Mutating a minibinder against a MarR-type helix-turn-helix protein

A tryptophan on one of the helices is the most distinctive residue of this site, which also includes a proline, several leucines and a scatter of arginines and glutamates. The target is an HTH MarR-type domain-containing protein from Actinomycetes, and the binder has 63 residues. Every structure and binding outcome here is predicted, not measured.

Target: MAPSSWGRESFLPGEEVRGAAARVCHGGRVPVMRHSPRLPPDLPAAVEASAEALIVLWGRAQEALGTHASAPQLRVLLIVARAGPLTINGLAEHLGAIPSSTSRLCDRLEAAGLLVRSTGEHDRREVSVSLTTAGGNLLAELGRRRRDDLAAILARMTPTSQAALLEGLTAFRAAAEDAGEYNELLA

Starting binder: DLDEAFKLFKEVMNVDDDDEDLEFVEKIFEQFLEFQKEHGGGGNIKDMRKAMRLFKFRYLNNV

Structure prediction before any mutation:
Amino acid sequence: MAPSSWGRESFLPGEEVRGAAARVCHGGRVPVMRHSPRLPPDLPAAVEASAEALIVLWGRAQEALGTHASAPQLRVLLIVARAGPLTINGLAEHLGAIPSSTSRLCDRLEAAGLLVRSTGEHDRREVSVSLTTAGGNLLAELGRRRRDDLAAILARMTPTSQAALLEGLTAFRAAAEDAGEYNELLA
Amino acid sequence: DLDEAFKLFKEVMNVDDDDEDLEFVEKIFEQFLEFQKEHGGGGNIKDMRKAMRLFKFRYLNNV
């Protein structure tokens, strides 16, 4: 999965029209506050509405693959792609599920040709699941569809707007990482 | 109505009537209901599709 891991609502950086700059104070009274923490009242709603297009676009690529896999099946493929081969117990831990349910889900994916189970050549008690070539191709198609969808929309924007979007998303990611929330969303 | 919500959830998660997935999907639906409680879920079916799409997005991208 490409870095679909940011929380993408809420950013229109650079829209600072008032607030903190109006406060310049010295002396024993009070000061300048560093910056007003307040946002323009309608900014979060406007960002939510604007970000909805990106969320829908991101979900469209996943929904297209859903005609071939359910969301639980796709999640298994994504986990294995990220973590590499996993035992059933390891995968169950990633899923928050019990091993028997996880094993049945893997059975269906194996029957579909997207996962394969194997034992270690020197330790047959260790069974792990990994992606087949077909499983990897399915995930590569997801990435390709997502990039194509983005490209189609970006091409309708001015170069200035393209740069502003990237700058805003980059700043959002950095802010989320500073708050510790980005890594939780990735995990 | 929970039955109606679950039918919608299966649609959003692209889950057919595969017998062996149903128990697993029911567990995921319980996770969605917990997510909904923690985030002030609106309770109306009309708003529920949006919440389910947000849950699905997190579910698939939080791997």
């Amino acid at each position: 999965m490409a870095p679909s891991s940011w929380g993408r609502e809420s950013f229109l950086p650079g829209e600072e029209v008032r607030g903190a700059a109006a406060r310049v104070c010295h002396g024993g009274r009070v000061p300048v506050m560093r910056h007003s923490p307040r946002l323009p009242p309608d900014l979060p709603a406007a960002v939510e509405a604007s970000a909805e297009a990106l969320i829908v676009l991101w979900g469209r690529a996943q929904e297209a693959l859903g005609t071939h896999a359910s969301a639980p099946q796709l999640r298994v493929l994504l986990i294995v792609a990220r973590a590499g081969p996993l035992t059933i117990n390891g995968l169950a831990e990633h899923l928050g599920a019990i091993p028997s349910s996880t094993s049945r889900l893997c059975d269906r994916l194996e029957a579909a040709g997207l996962l394969v189970r194997s034992t270690g050549e020197h330790d047959r008690r260790e069974v792990s699941v990994s992606l087949t070539t077909a499983g990897g191709n399915l995930l590569a198609e997801l990435g390709r569809r997502r990039r194509d969808d983005l490209a189609a929309i970006l091409a309708r924007m001015t170069p200035t707007s393209q740069a502003a979007l990237l700058e805003g998303l980059t700043a959002f990611r950095a802010a989320a990482e500073d708050a510790g929330e980005y890594n939780e969303l990735l995990a | 109505d929970l039955d109606e919500a679950f039918k919608l959830f299966k649609e959003v998660m692209n889950v057919d009537d595969d017998d062996e997935d149903l128990e697993f999907v029911e567990k995921i639906f319980e996770q969605f209901l917990e997510f909904q409680k923690e985030h002030g879920g609106g309770g109306n079916i009309k708003d529920m599709r949006k919440a389910m799409r947000l849950f699905k997005f997190r579910y698939l991208n939080n791997v």

Mutations are always in the binder. Each mutant is compared with the template, meaning the best design so far.

1. It would seem from the prediction that Val15→Ile, Arg53→Leu and Phe57→Leu leave affinity about where it was. Ile15 sits more firmly against target Pro72, and Leu57 keeps target Trp58 while adding Ile55. Leu53 gives up a faint contact with target Glu63, and the pose shifts. These hydrophobic swaps appear tolerable together, but the template stays.

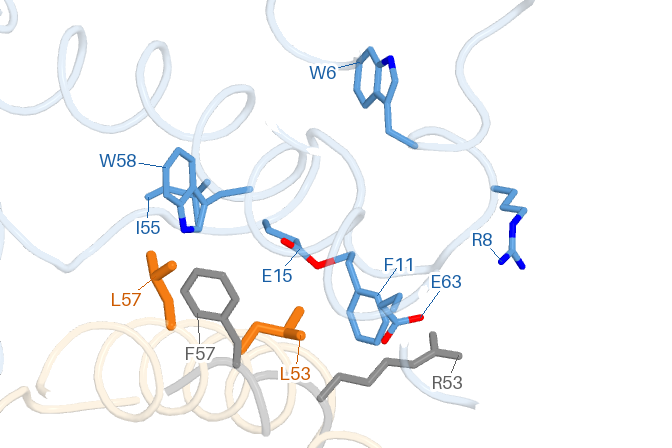
Phe57→Leu and Arg53→Leu near target Ile55, Trp58 and Glu63, with old side chains gray, new ones orange and target residues blue. Here and below, any dashes link polar atoms that lie close in one sampled model; the text goes by what most predictions agree on, which may be fewer bonds.

2. The binder is changed by Asn14→Gly, Gln31→Arg and Asn61→Lys. What follows is a large predicted impairment of binding, with no reliable complex. Loop residue Asn14 hydrogen-bonds to the target backbone at Gly66 and Ala69, which glycine has no side chain to do. That is a plausible cause, though the other mutations add positive charge near target Gly96 and Trp58.

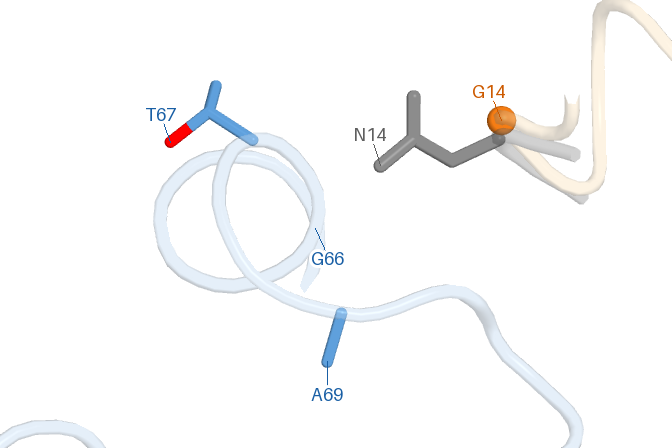
Asn14→Gly, overlaid on the template's pose, with target Gly66, Thr67 and Ala69.

3. Applied to the template, Val15→Ala and Glu23→Gln strongly disfavor binding in the model, which cannot place this mutant with confidence. Val15 only brushes target Ser70 and Pro72, and Glu23 only brushes target Arg104. Such light contacts do not explain so large a drop.

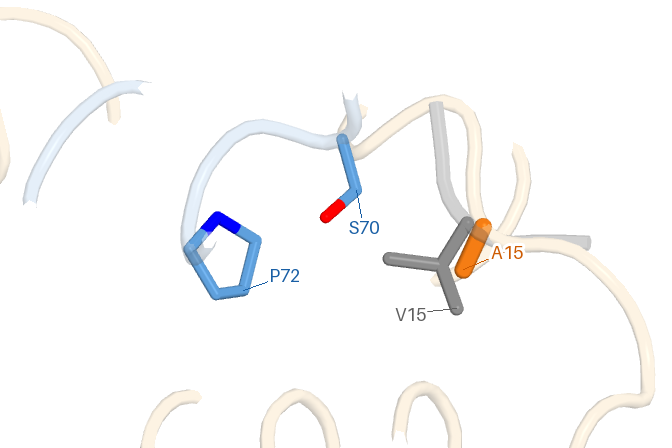
Val15→Ala, overlaid on the template's pose, with target Ser70 and Pro72.

4. The Phe57→His, Leu60→Phe mutant is predicted to be a far worse binder than the template, and its placement is uncertain. Both positions lie in helix 3, where Phe57 rests against target Trp58 and Leu60 nestles among target Gln62, Ala71, Leu74 and Arg75. Histidine may be too polar for the first spot, or phenylalanine too bulky for the second.

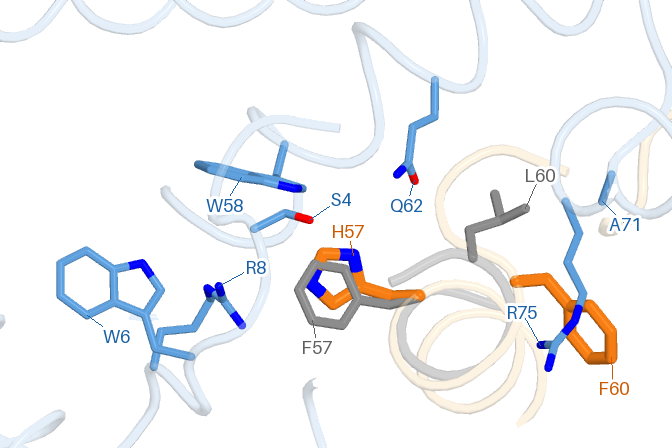
Leu60→Phe and Phe57→His, overlaid on the template's pose, with target Trp58, Gln62, Ala71 and Arg75.

5. If His39→Arg and Arg53→Lys go ahead, the template is expected to be outperformed. His39, in helix 2, has no lasting target contact, whereas the longer, positively charged Arg39 forms a salt bridge with target Glu48. Lys53 stays in light contact with target Glu63 and also grazes Ile55. The bridge is the likelier contributor, though it is not tested alone. Both mutations join the template.

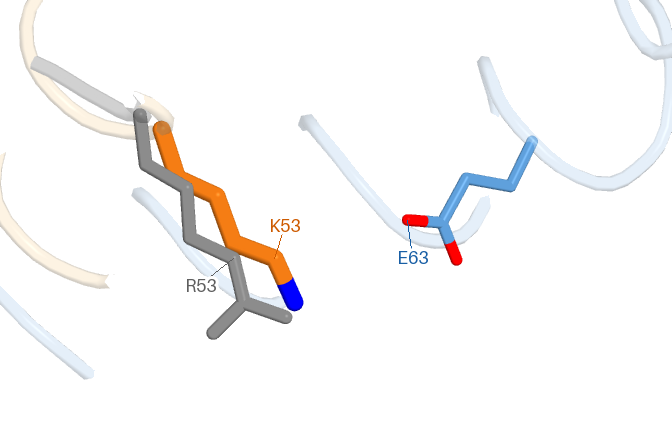
Arg53→Lys beside target Glu63.

6. Introduced into the template, Glu20→Gln, Lys56→Arg and Tyr59→Leu produce a large predicted loss in binding and leave no dependable pose. Tyr59, in helix 3, lies against target Ala71, Pro72 and Arg75, a surface that leucine may cover less well than a flat ring. Lys56 also touches target Ala71, and Glu20 is near target Arg108, so the cause could be shared.

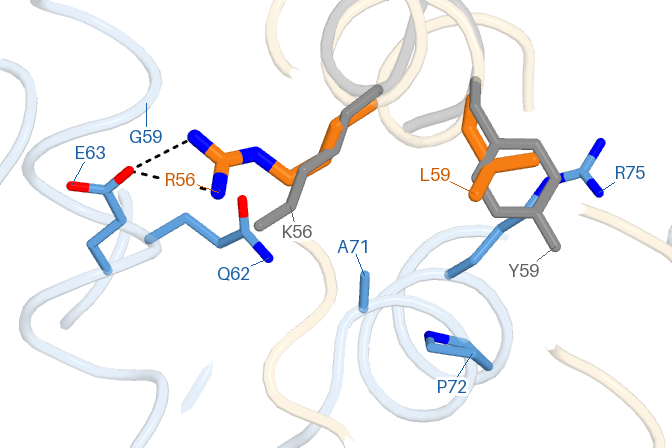
Lys56→Arg and Tyr59→Leu with target Glu63, Ala71, Pro72 and Arg75.

7. It would seem that Asp21→Tyr, Phe24→Tyr and Gly41→Val leave predicted affinity higher. In the loop, Tyr21 trades aspartate's salt bridge with target Arg104 for a hydrogen bond to target Ser70 and packing against Pro72, Gln73 and Leu105. In helix 2, Tyr24 keeps phenylalanine's contacts with target Pro72, Ala97 and Leu105, drops Ser101, and hydrogen-bonds to the Leu95 backbone. Tyrosine plausibly suits this patch because its ring covers nonpolar surface while its hydroxyl reaches polar groups. Val41 stays off the target. Elsewhere, binder Glu20 settles against target Arg104 and binder Ile28 leaves Pro72. This becomes the template.

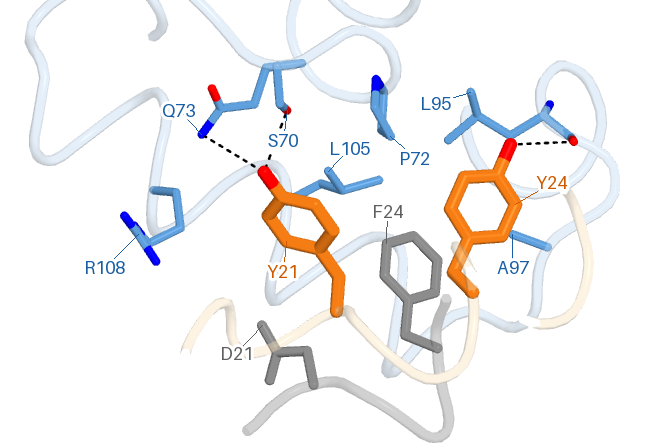
Phe24→Tyr and Asp21→Tyr with target Ser70, Pro72, Gln73, Leu95, Ala97 and Leu105.

8. The binder is changed by Tyr21→Phe, Tyr24→Gln and Phe57→Leu. The predicted result is severe impairment, without a trustworthy complex. Phe21 lacks the hydroxyl for target Ser70, and Gln24 lacks the ring that covers target Pro72 and Leu105. Leu57 is tolerated in mutant 1, albeit on an earlier template, so suspicion falls mainly on the lost tyrosines.

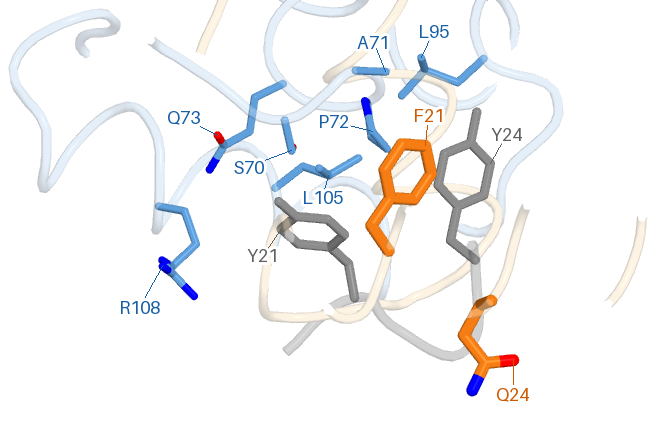
Tyr21→Phe and Tyr24→Gln, overlaid on the template's pose, with target Ser70, Pro72, Leu95 and Leu105.

9. Applied to the template, Phe57→His, Leu60→Ile and Asn62→Gly heavily disfavor predicted binding, and no convincing pose emerges. Phe57 now lies along target Ile55, Trp58 and Gly59, a nonpolar stretch that may suit histidine poorly. Isoleucine branches closer to the backbone than leucine and may fit badly beside target Ala71 and Leu74. Asn62 bonds to target Arg75 through its backbone, which glycine could loosen.

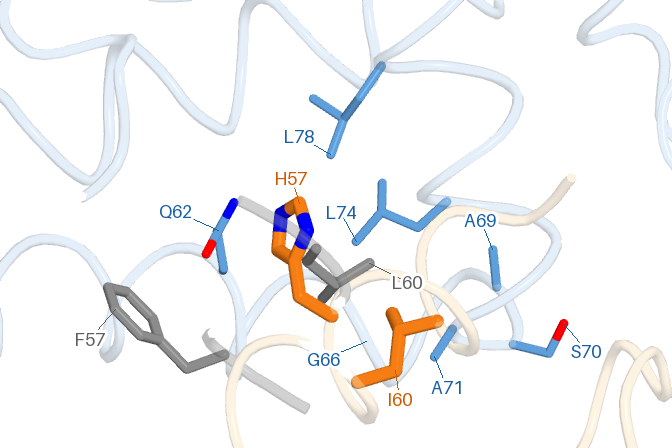
Leu60→Ile and Phe57→His, overlaid on the template's pose, with target Gln62, Ala71 and Leu74.

10. The Tyr24→Lys, Phe57→Met, Arg58→Lys mutant is a much worse binder than the template in the prediction, with its position unresolved. Lys24 would bring a charge to the nonpolar patch of target Pro72, Ala97 and Leu105, making it the leading suspect. Met57 remains hydrophobic, and Arg58 has no regular target contact to lose.

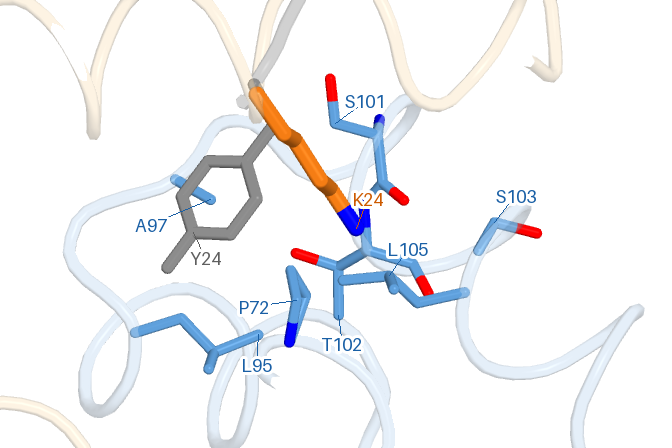
Tyr24→Lys, overlaid on the template's pose, with target Pro72, Leu95, Ala97 and Leu105.

11. If Glu23→Asp, Gly42→Pro and Asn61→Leu go ahead, the model has the template outperformed. Asp23 hydrogen-bonds to target Ser101, where the longer glutamate has no stable partner. Leu61, in helix 3, exchanges hydrogen bonds with target Trp58 and Gln62 for hydrophobic contact with Ile55 and Trp58. Pro42 stays clear of the target. Binder Phe57 leaves target Trp58 and gains Val56, while binder Arg39 and Lys53 pick up salt bridges with target Glu48 and Glu63, the former having lapsed in between. The credit cannot be divided, and all three mutations are kept.

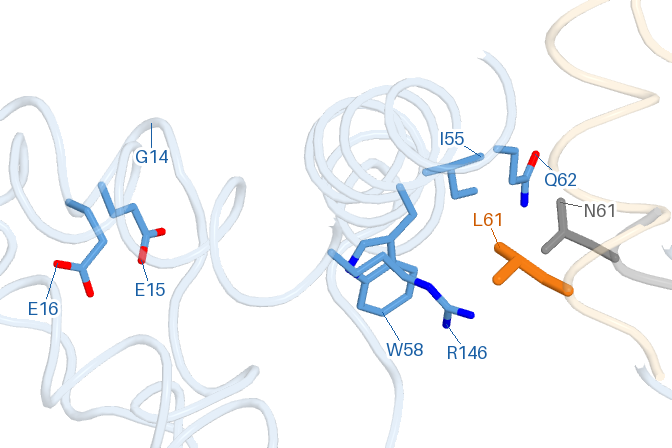
Asn61→Leu with target Ile55, Trp58 and Gln62.

12. Introduced into the template, Val15→Phe and Phe57→Ala produce a steep computed loss in binding, with no credible docking. Alanine would vacate most of the space Phe57 fills along target Val56, Gly59, Gln62 and Glu63. Phenylalanine may also crowd the loop where Val15 meets target Pro72.

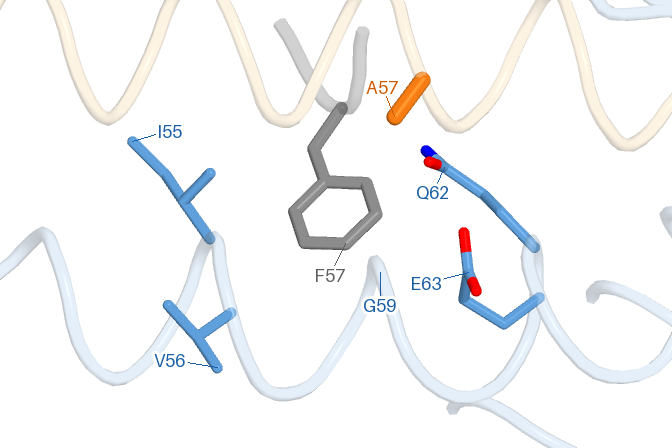
Phe57→Ala, overlaid on the template's pose, with target Val56, Gly59, Gln62 and Glu63.

13. It would seem that Met52→Ile, Tyr59→Trp and Val63→Pro leave modelled affinity roughly unchanged. Trp59 reproduces tyrosine's contacts with target Ala71, Pro72 and Arg75, suggesting that another aromatic ring will do. Pro63 keeps target Arg75 and Leu78 but loses Ile79, and binder Asn62 loses its backbone bond to Arg75. Position 52 is off the interface either way. The template stays.

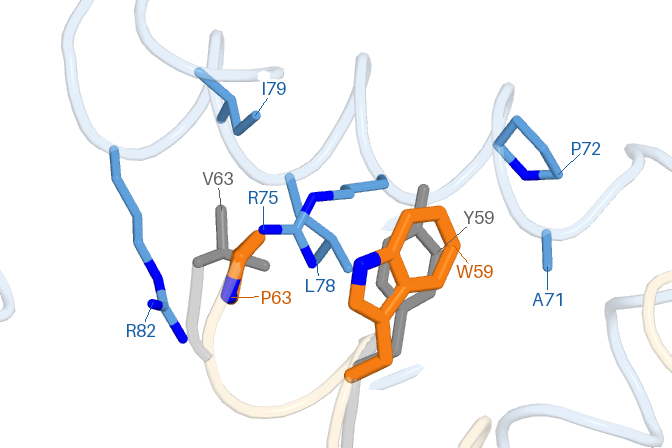
Val63→Pro and Tyr59→Trp with target Ala71, Pro72, Arg75, Leu78 and Ile79.

14. The binder is changed by Asp19→Arg, Tyr59→Glu and Asn62→Asp. What follows in the prediction is major impairment, and the binding mode is uncertain. Arg19 would turn a salt bridge with target Arg108 into a repulsion, and Glu59 removes the ring lying against target Pro72. Placing acids near target Arg75 evidently does not rescue the combination.

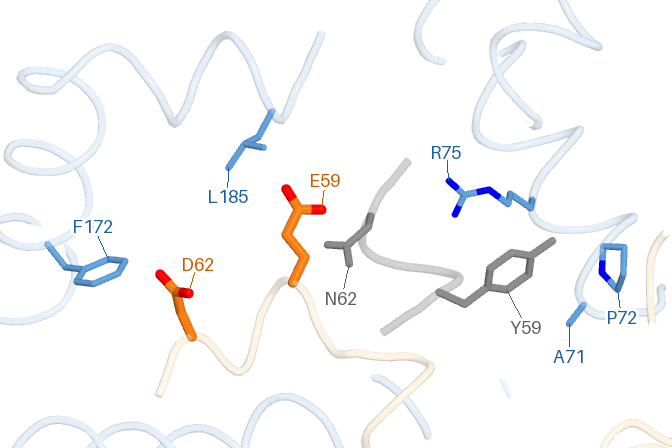
Tyr59→Glu and Asn62→Asp, overlaid on the template's pose, with target Ala71, Pro72 and Arg75.

15. Applied to the template, Val15→Ile, Leu60→Pro and Leu61→Glu sharply disfavor computed binding, leaving no well-defined complex. Proline could distort helix 3 where Leu60 meets target Ala71 and Leu74, and Glu61 would set a charge against target Ile55 and Trp58. Ile15, tolerated in mutant 1, is the less likely cause.

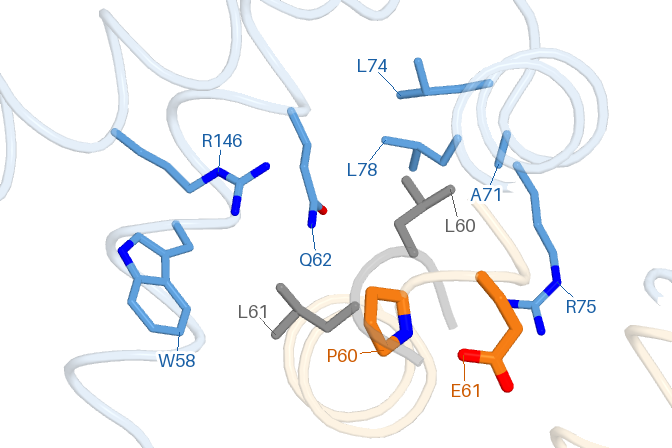
Leu61→Glu and Leu60→Pro, overlaid on the template's pose, with target Trp58, Ala71, Leu74 and Arg75.

The best design overall is mutant 11, which also carries the mutations of mutants 5 and 7. It is predicted to bind far better than the starting binder, with a confidently modelled interface.

Final binder: DLDEAFKLFKEVMNVDDDDEYLDYVEKIFEQFLEFQKERGVPGNIKDMRKAMKLFKFRYLLNV

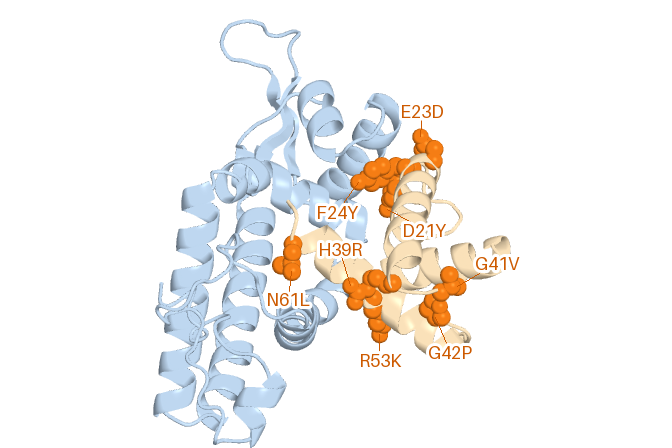
The final complex, with the target pale blue, the binder pale orange and side chains that differ from the start as orange spheres.

The predictions favor a binder that surrounds target Pro72 with rings: tyrosines at binder positions 21 and 24, which also hydrogen-bond to target Ser70 and the Leu95 backbone, and tyrosine or tryptophan at 59. Helix 3 does best with a sizeable hydrophobe at 57, leucine at 60, and leucine at 61 against target Ile55 and Trp58. In the loop, the favored designs keep Asn14 for the target backbone and valine or isoleucine at 15. Around the rim, binder Asp19, Asp23, Arg39 and Lys53 pair with target Arg108, Ser101, Glu48 and Glu63, respectively.

The predictions argue against losing the ring at 24 or 59, histidine or alanine at 57, replacing Leu60, a charge at 61, and reversing the charge at 19. Every mutant combines mutations, so each of these preferences is an inference.